Nanobody edits at the surface of an actinomycete thioesterase

The nanobody covered a mixed surface on an actinomycete thioesterase, where nonpolar helical patches adjoined loops and exposed arginines. All structures and binding outcomes described here were computed, and none was measured. Numbering is sequential along each chain.

Target sequence: MDTTTNALGRAAAPAGGKWFSPAQPPEEARIRLFLMPHAGGGAASYRGWNRLLPADIGVQALTLPGRQSRRAEPLAMDWEALLDDLHEALLDNLDDRPYAFFGHCIGAMLAYRLAVRLEDGGDPPPSLLGMSGWAPEGFYQGPPDRKNLSMEQVGELLKGLGAFPEELWSDPDMLELVMPPVIADMRAAMQYEDDGAVVECPLVSYAGQSDPLVVEPDAMAAWPERSRRYLGHNEYPGTHFYIGEHTAAVMSDFARRLIRITDDR

Starting nanobody: QVQLQESGGGLVQAGGSLRLSCAASGSDSTFYEMGWYRQAPGKLRELVAAIDEDGDTRYADSVKGRFTISRDNAKNTVYLQMNSLKAEDTAVYYCNADLMRGFLDYGYWGQGTQVTVSS

Structure prediction before any mutation:
């Protein structure tokens, strides 16, 4: 029972409104774009990105439980449950406008699996998927027993890979304030088992040239087999967070493709 | 190091008012969002109010119309004006401030200040 109320005893507010910022798409937007963040990130990671896009593309950015505006909620530790909840929230938010997903890091995996679910369910699929800095096989560099790693062990693995800024690891206060949602998201991602699913919707991939999570081996090369309409791959100087330095270029390329696809003549 | 200093808590009679303040030190950057959360004994911490750097606000339904959040960016300080206080407003109130460094989000918390509303 009580699944219609949150833990605070309130009537069920639109829970989908907490997932996306803004909660409702801009009324004037012709095309909707959902931005899905890196491990530990949320809608704040994408502040200002709307100003880099044509006016007819309306941005909504994702925040998972346990960070930013949702900091009071428990962290999501179960990949399948997280994906279930996100899928439901998305369906409650969608309307009849064309829409797209762009995801970086774990956000790319969420976007890909949402697209698979939407197509399997017979719902209108996204018009375009942007996959940045993450392979469809998931966290392929993890040890054989990666599902059983402690939070501390996951943290050491991430430090050893060099994907996150070094100053984050050297400041104990930052480690205790910032890293829990990062590590929780990575533990959830380690539960993911790739099933090889192929989507019908168009897909374009992006990466940093020196991103340790995807360049050894060339893990981004697996994306062409996961879409019947693969559009190509773009690389930019930088590491796992290359997109912070190349935001405008990535969004310009993605928007151009999205508008072309959604124009019906 | 970023530190948040809360003040203004205390004991007040139902129907009364309090004003909480929280000053952030240790950063020259403007926080993209500041806010107040509260936690009563045996309950989960809940959002009370938040305000972003542009002045846009969010409120819990239970406090709308009674509480007002504001901020002074020059002082990196957030305020919560609490009017028409009720017994159920009794809780420890925590200041929260969020800062973006590069692409990563950093959230800071104060130590909390007790607000007690007597009948």
């Amino acid at each position: 029972m009580d699944t219609t109320t949150n833990a605070l005893g309130r009537a069920a507010a639109p829970a989908g409104g907490k997932w996306f910022s803004p909660a409702q798409p801009p009324e004037e937007a012709r095309i909707r774009l959902f931005l899905m963040p890196h491990a530990g990130g949320g809608a704040a990671s994408y502040r200002g990105w709307n100003r880099l896009l044509p006016a007819d593309i309306g941005v909504q950015a994702l925040t998972l439980p346990g960070r930013q505006s949702r900091r009071a909620e428990p962290l999501a530790m179960d990949w399948e449950a997280l994906l279930d909840d996100l899928h439901e929230a998305l369906l409650d938010n969608l309307d009849d406008r064309p829409y797209a997903f762009f995801g970086h890091c774990i956000g790319a995996m969420l976007a890909y699996r949402l697209a698979v679910r939407l197509e399997d369910g017979g719902d209108p699929p996204p018009s375009l998927l942007g996959m940045s800095g993450w392979a469809p096989e998931g966290f392929y560099q993890g040890p054989p027993d990666r599902k059983n790693l402690s939070m501390e062990q996951v943290g050491e693995l991430l430090k050893g890979l060099g994907a996150f800024p070094e100053e984050l690891w050297s400041d104990p206060d930052m480690l205790e304030l910032v890293m829990p949602p990062v590590i929780a998201d990575m533990r959830a991602a380690m539960q993911y088992e790739d099933d090889g699913a192929v989507v019908e919707c168009p897909l374009v991939s992006y990466a940093g040239q020196s991103d340790p999570l995807v360049v050894e081996p060339d893990a981004m090369a697996a994306w062409p087999e996961r879409s019947r309409r693969y559009l190509g791959h773009n690389e930019y100087p930088g590491t796992h967070f290359y997109i912070g330095e190349h935001t405008a270029a990535v969004m310009s390329d993605f928007a151009r493709r999205l508008i072309r696809i959604t124009d019906d003549r | 190091q970023v530190q948040l200093q809360e003040s203004g808590g205390g004991l007040v009679q139902a129907g009364g008012s309090l004003r909480l303040s929280c000053a952030a030190s240790g950063s020259d950057s403007t926080f993209y969002e500041m806010g107040w959360y509260r936690q009563a004994p045996g309950k989960l911490r809940e959002l009370v109010a938040a305000i972003d750097e542009d002045g846009d606000t969010r409120y819990a339904d239970s406090v709308k119309g009674r509480f007002t959040i504001s901020r002074d960016n020059a002082k990196n300080t957030v305020y919560l004006q609490m009017n028409s206080l009720k017994a159920e407003d009794t809780a420890v109130y925590y200041c929260n401030a969020d800062l973006m460094r590069g692409f990563l989000d950093y959230g800071y918390w104060g130590q909390g200040t007790q607000v007690t509303v007597s009948s």

Initially, binder Y32 (CDR1) and E53 (CDR2) met target R47. In CDR3, binder F103 lay against target H38, F241 and I243, while binder L104, Y106 and Y108 covered target L168, M174, L177 and V178. The framework reached target R71 and A72. Every edit below was made in the binder, and each mutant was compared with the best design so far.

Mutant 1 combined F103->Y and G107->P in CDR3 and was predicted to bind much more tightly. Y103 kept the backbone hydrogen bond to target H38 and the contact with F241, but left I243. P107 rested against target L177, which glycine had only grazed. Proline may have added nonpolar surface and stiffened the loop, although the binder also shifted and neither edit was isolated. Both were carried forward.

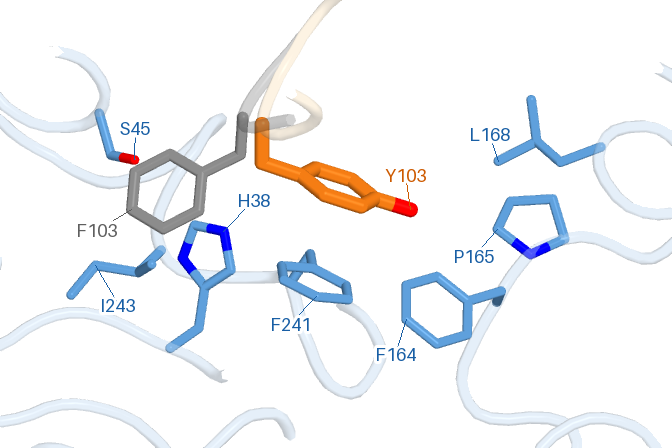
F103->Y near target H38, F241 and I243, with the old side chain gray, the new one orange and target residues blue. Dashes in these pictures mark polar contacts in a single prediction; a bond that most other predictions lack is treated as absent in the text.

Mutant 2, carrying T30->I and Y32->D in CDR1 with Y103->F and P107->D, was strongly disfavored by the calculation. The aspartates formed salt bridges with target R47 and R71, but D32 lost target A44 and D107 held L177 only through the backbone. F103 added target F164 and P165, and position 30 remained free. The ion pairs possibly failed to repay the lost nonpolar contact.

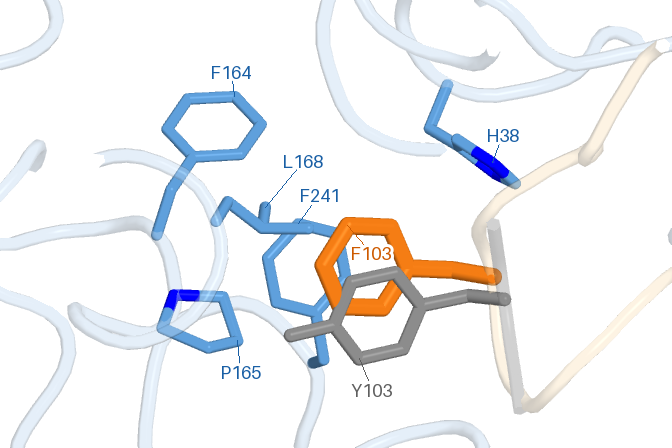
Y103->F near target H38, F164, P165 and F241.

With R58->N in CDR2 and L104->I, mutant 3 was predicted to bind more weakly. The shorter N58 no longer reached target S69. I104 retained target V178 but lost F164, and binder P107 left target L177. Branching nearer the backbone may have fitted this nonpolar patch less well.

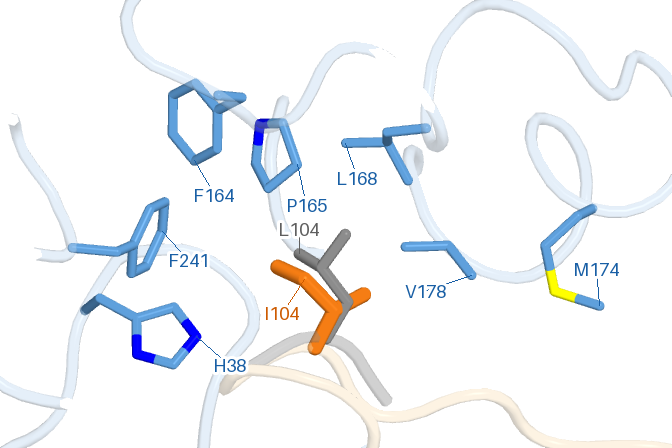
L104->I near target F164 and V178.

Mutant 4 carried N96->D, L104->I, D105->S and Y108->L, all in CDR3, and the calculation disfavored it heavily. D96 turned a hydrogen bond with target R71 into a salt bridge, and S105 remained marginal. I104 again lost target F164, while L108 traded target D173 for a backbone hydrogen bond to R71. The binder moved and its Y103 lost the bond to target H38, suggesting an unseated loop.

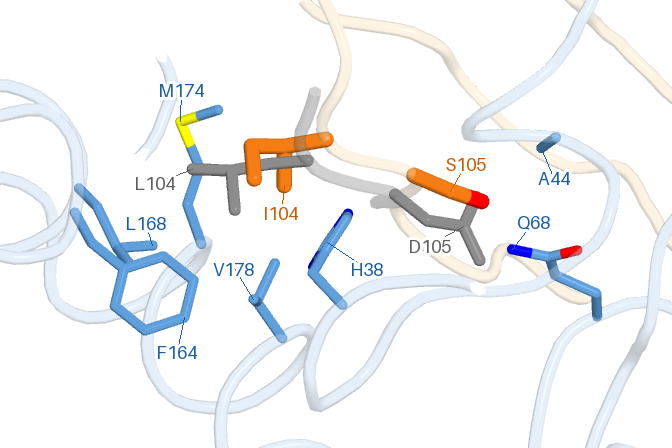
L104->I and D105->S near target Q68, F164 and V178.

Mutant 5 combined D54->I in CDR2 with Y103->R, L104->I and Y106->L, and weaker binding was predicted. I54 exchanged a salt bridge with target R47 for contact with P22. R103 bonded to the backbone of target G162 and A163 instead of to H38. Neither I104 nor L106 retained target V178, and uncovering that nonpolar residue may have contributed.

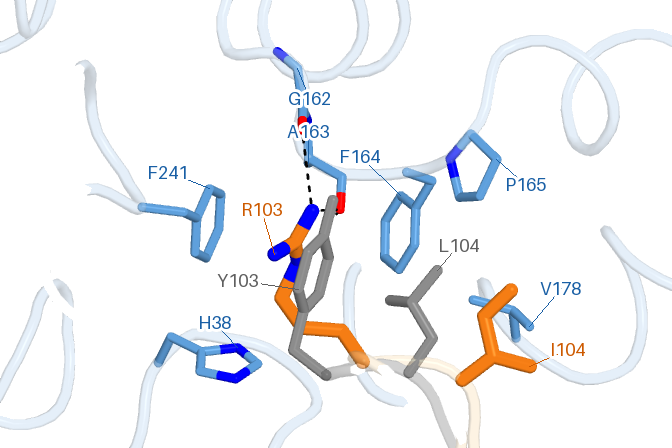
Y103->R and L104->I near target H38, G162, A163 and V178.

Mutant 6, with Y32->R and P107->D, was disfavored by the calculation. R32 bonded to the backbone of target A44 but brought a positive charge close to R47, and the salt bridge from binder E53 to that arginine disappeared. D107 left target L177 for Q68. Charge repulsion and lost nonpolar contact were both plausible causes.

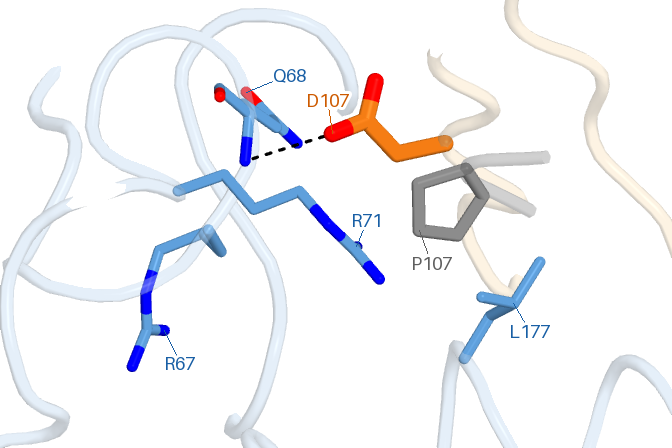
P107->D near target Q68, R71 and L177.

The edits R58->W and Y106->F gave mutant 7, which was predicted to bind far more weakly. W58 moved from target S69 to A15. F106 kept target M174 and V178 and added L168, but binder L104 lost V178. The bulky tryptophan may have displaced the binder, though these contacts did not readily explain so large a decline.

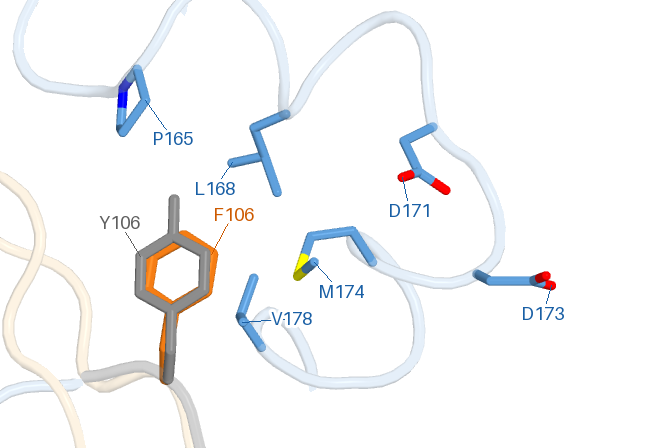
Y106->F near target L168, M174 and V178.

Mutant 8 paired Y103->N with D105->T and was markedly disfavored. N103 preserved the contacts with target H38 and F241, T105 settled against target Q68, and binder R58 moved from target S69 to G17. Because the partners of position 103 were unchanged, the loss of its large aromatic surface was only a possible explanation.

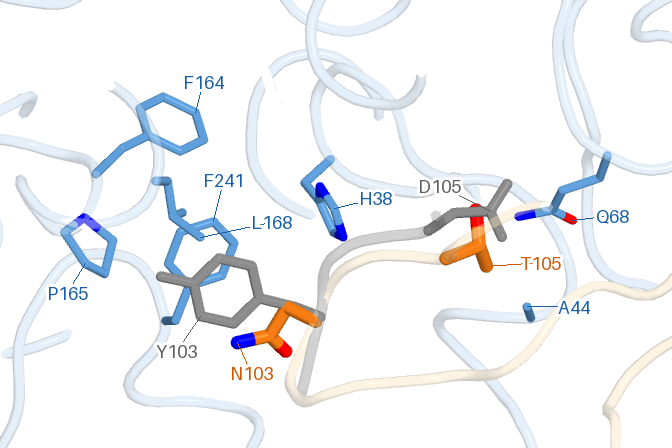
Y103->N and D105->T near target H38, Q68 and F241.

For mutant 9, containing Y32->F and D56->N in CDR2, the prediction was tighter binding. F32 added target A43 to A44 and R47, consistent with a nonpolar ring suiting these alanines. N56 met target P22, where aspartate had lacked a steady partner. As the binder shifted, its T30 and E33 gained hydrogen bonds to target R47 and S69, respectively. Both edits were retained.

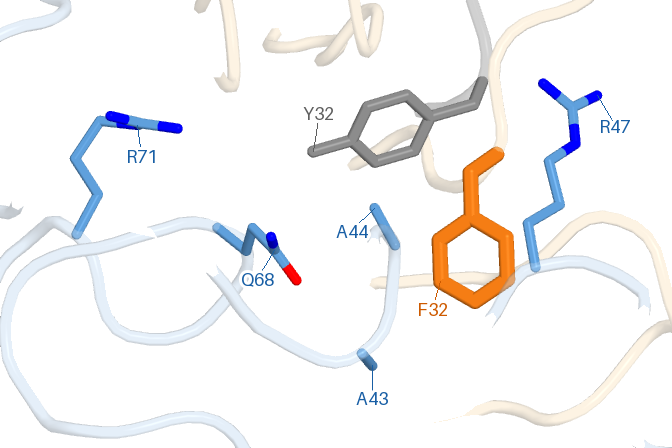
Y32->F near target A43, A44 and R47.

Mutant 10 introduced F31->L in CDR1 with L99->E, Y103->W and Y106->H, and was favored by the calculation. W103 lay against target H38, A163, F241 and now G244, replacing its earlier hydrogen bonds with a backbone bond to A163. H106 kept target M174 and V178 but released L168. Positions 31 and 99 made little or no contact. The larger ring at 103 was a plausible contributor, and all four edits entered the best design so far.

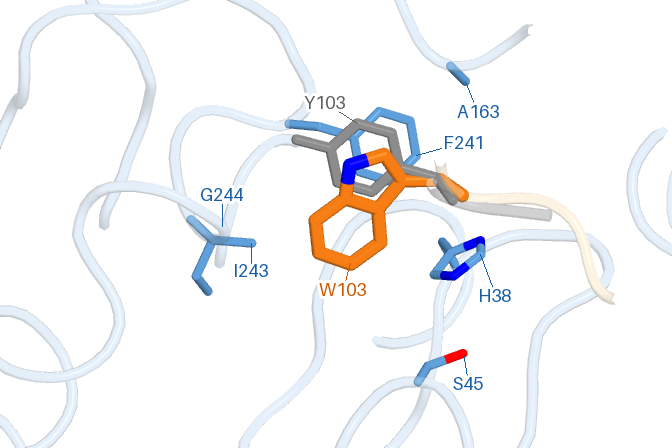
Y103->W near target H38, A163, F241 and G244.

Mutant 11, with F32->H and Y108->L, was predicted to bind much more weakly. The smaller, more polar H32 lost target A43, and L108 lost target M174. Binder W103 also left target A163, and binder R101 lost its salt bridge to target E167. The changes thus appeared to spread beyond the edited sites.

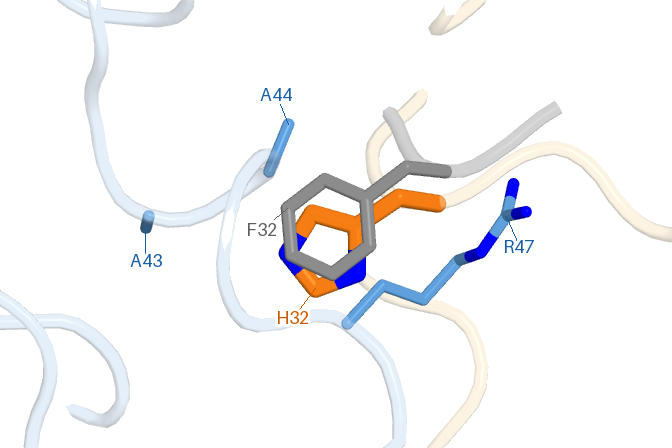
F32->H near target A43, A44 and R47.

The calculation strongly disfavored mutant 12, which combined L31->F, F32->D, E53->D and W103->F. D32 gained a salt bridge to target R47 but lost A43, while the shorter D53 kept R47 and lost R51. F103 gave up target A163 and G244, and F31 had no steady partner. Again, an ion pair at 32 accompanied a poorer prediction.

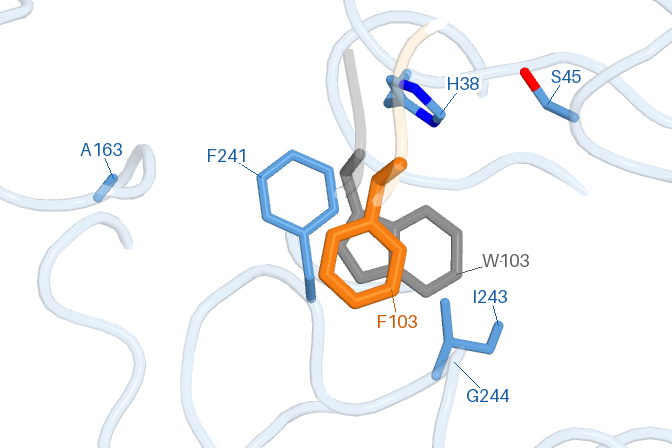
W103->F near target H38, A163, F241 and G244.

Mutant 13 carried E53->D, R58->Y, D105->T and Y108->F and left predicted binding essentially unchanged. D53 lost target R51, T105 lost the salt bridge to target R71, and F108 left target M174. Y58 lay against target G17 and K18 without arginine's hydrogen bonds. New contacts, including binder L104 with target G40, may have compensated. The edits were not adopted.

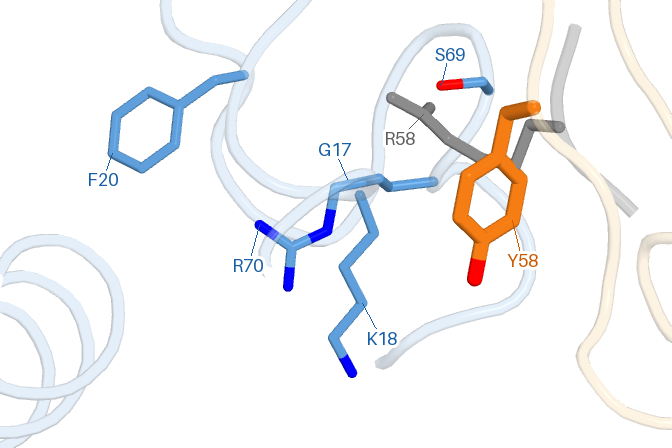
R58->Y near target G17, K18 and S69.

Mutant 14, limited to L31->F and W103->F, was predicted to bind more weakly. F103 regained the backbone bond to target H38 but lost A163 and G244. Position 31 only brushed target R47 with either side chain, so the smaller ring was the likelier cause. The steeper decline of mutant 12, which shared these edits, implicated its additional changes at 32 and 53.

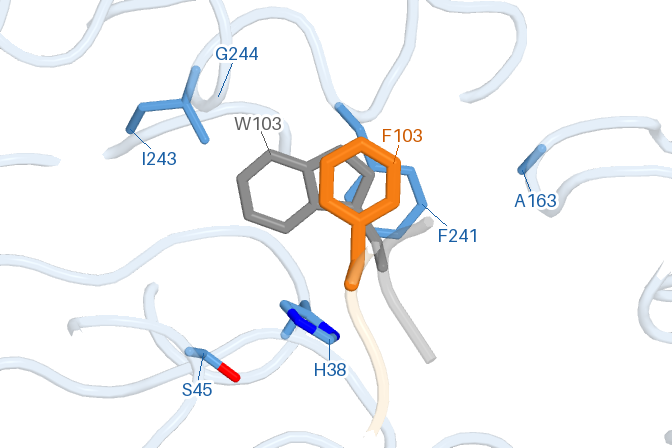
W103->F beside target H38, A163, F241 and G244.

With F32->W and D54->E, mutant 15 was neither favored nor disfavored. W32 covered the same target residues as phenylalanine, A43, A44 and R47. E54 kept the salt bridge to target R51 and added a hydrogen bond to N50, while binder E53 lost R51. A larger ring seemed tolerated at 32, but the best design so far stood.

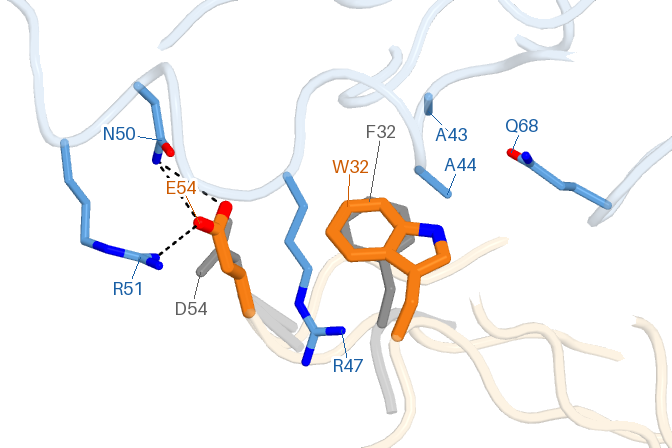
F32->W and D54->E near target A43, A44, R47, N50 and R51.

Mutant 16 combined T30->N, F32->Y, R58->Y and D105->V and was disfavored by the calculation. N30 still bonded to target R47, and Y32 kept phenylalanine's partners. Y58 lost the hydrogen bonds to target K18 and S69, V105 lost the salt bridge to target R71, and binder Y37 left target S69 and A72. Similar losses at 58 and 105 had been tolerated in mutant 13, so the cause remained uncertain.

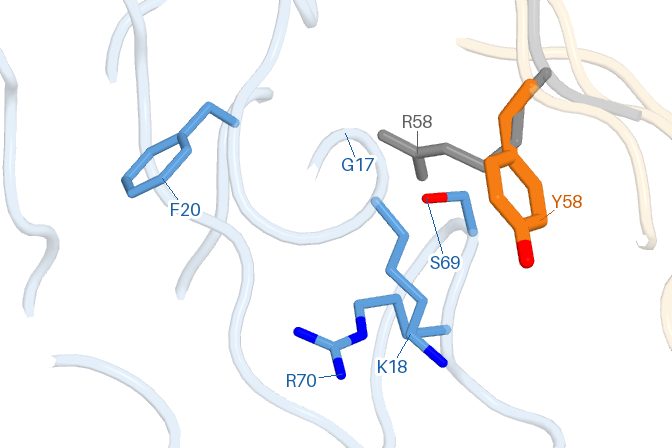
R58->Y beside target G17, K18 and S69.

The best design overall was mutant 10, predicted to bind far more tightly than the start, with a confidently modelled interface. Its net edits were F31->L, Y32->F, D56->N, L99->E, F103->W, Y106->H and G107->P.

Final nanobody: QVQLQESGGGLVQAGGSLRLSCAASGSDSTLFEMGWYRQAPGKLRELVAAIDEDGNTRYADSVKGRFTISRDNAKNTVYLQMNSLKAEDTAVYYCNADEMRGWLDHPYWGQGTQVTVSS

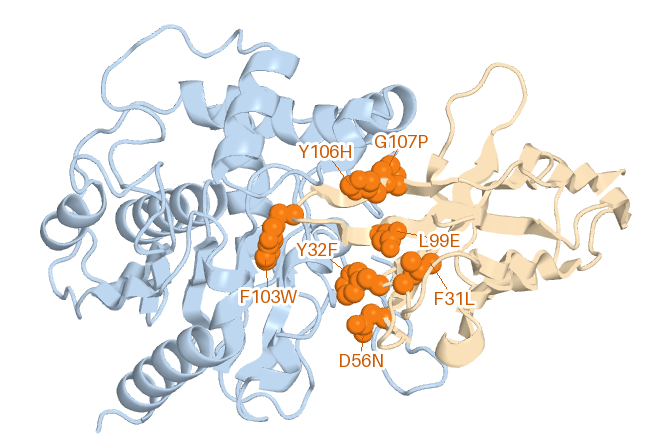
The final complex, with the target pale blue, the binder pale orange and side chains that differ from the start as orange spheres.

Overall, the predictions favored large rings at two binder positions: tryptophan at 103, against target H38, A163, F241 and G244, and phenylalanine or tryptophan at 32, over target A43, A44 and R47. The nonpolar patch around target F164, M174, L177 and V178 was best served by binder leucine at 104, histidine or tyrosine at 106 and proline at 107. Around these, the favored design placed acidic binder residues at 53, 54, 98 and 105 opposite target R47, R51 and R71, with binder R58 bonding to target K18 and S69.

The predictions argued against charged residues or histidine at binder position 32, a return to smaller side chains at 103, isoleucine at 104, aspartate at 107, leucine at 108, and asparagine or tryptophan at 58. These preferences remain inferences, because edits were always made in combination. Mutants that traded nonpolar contact for a new salt bridge were repeatedly disfavored by the calculation.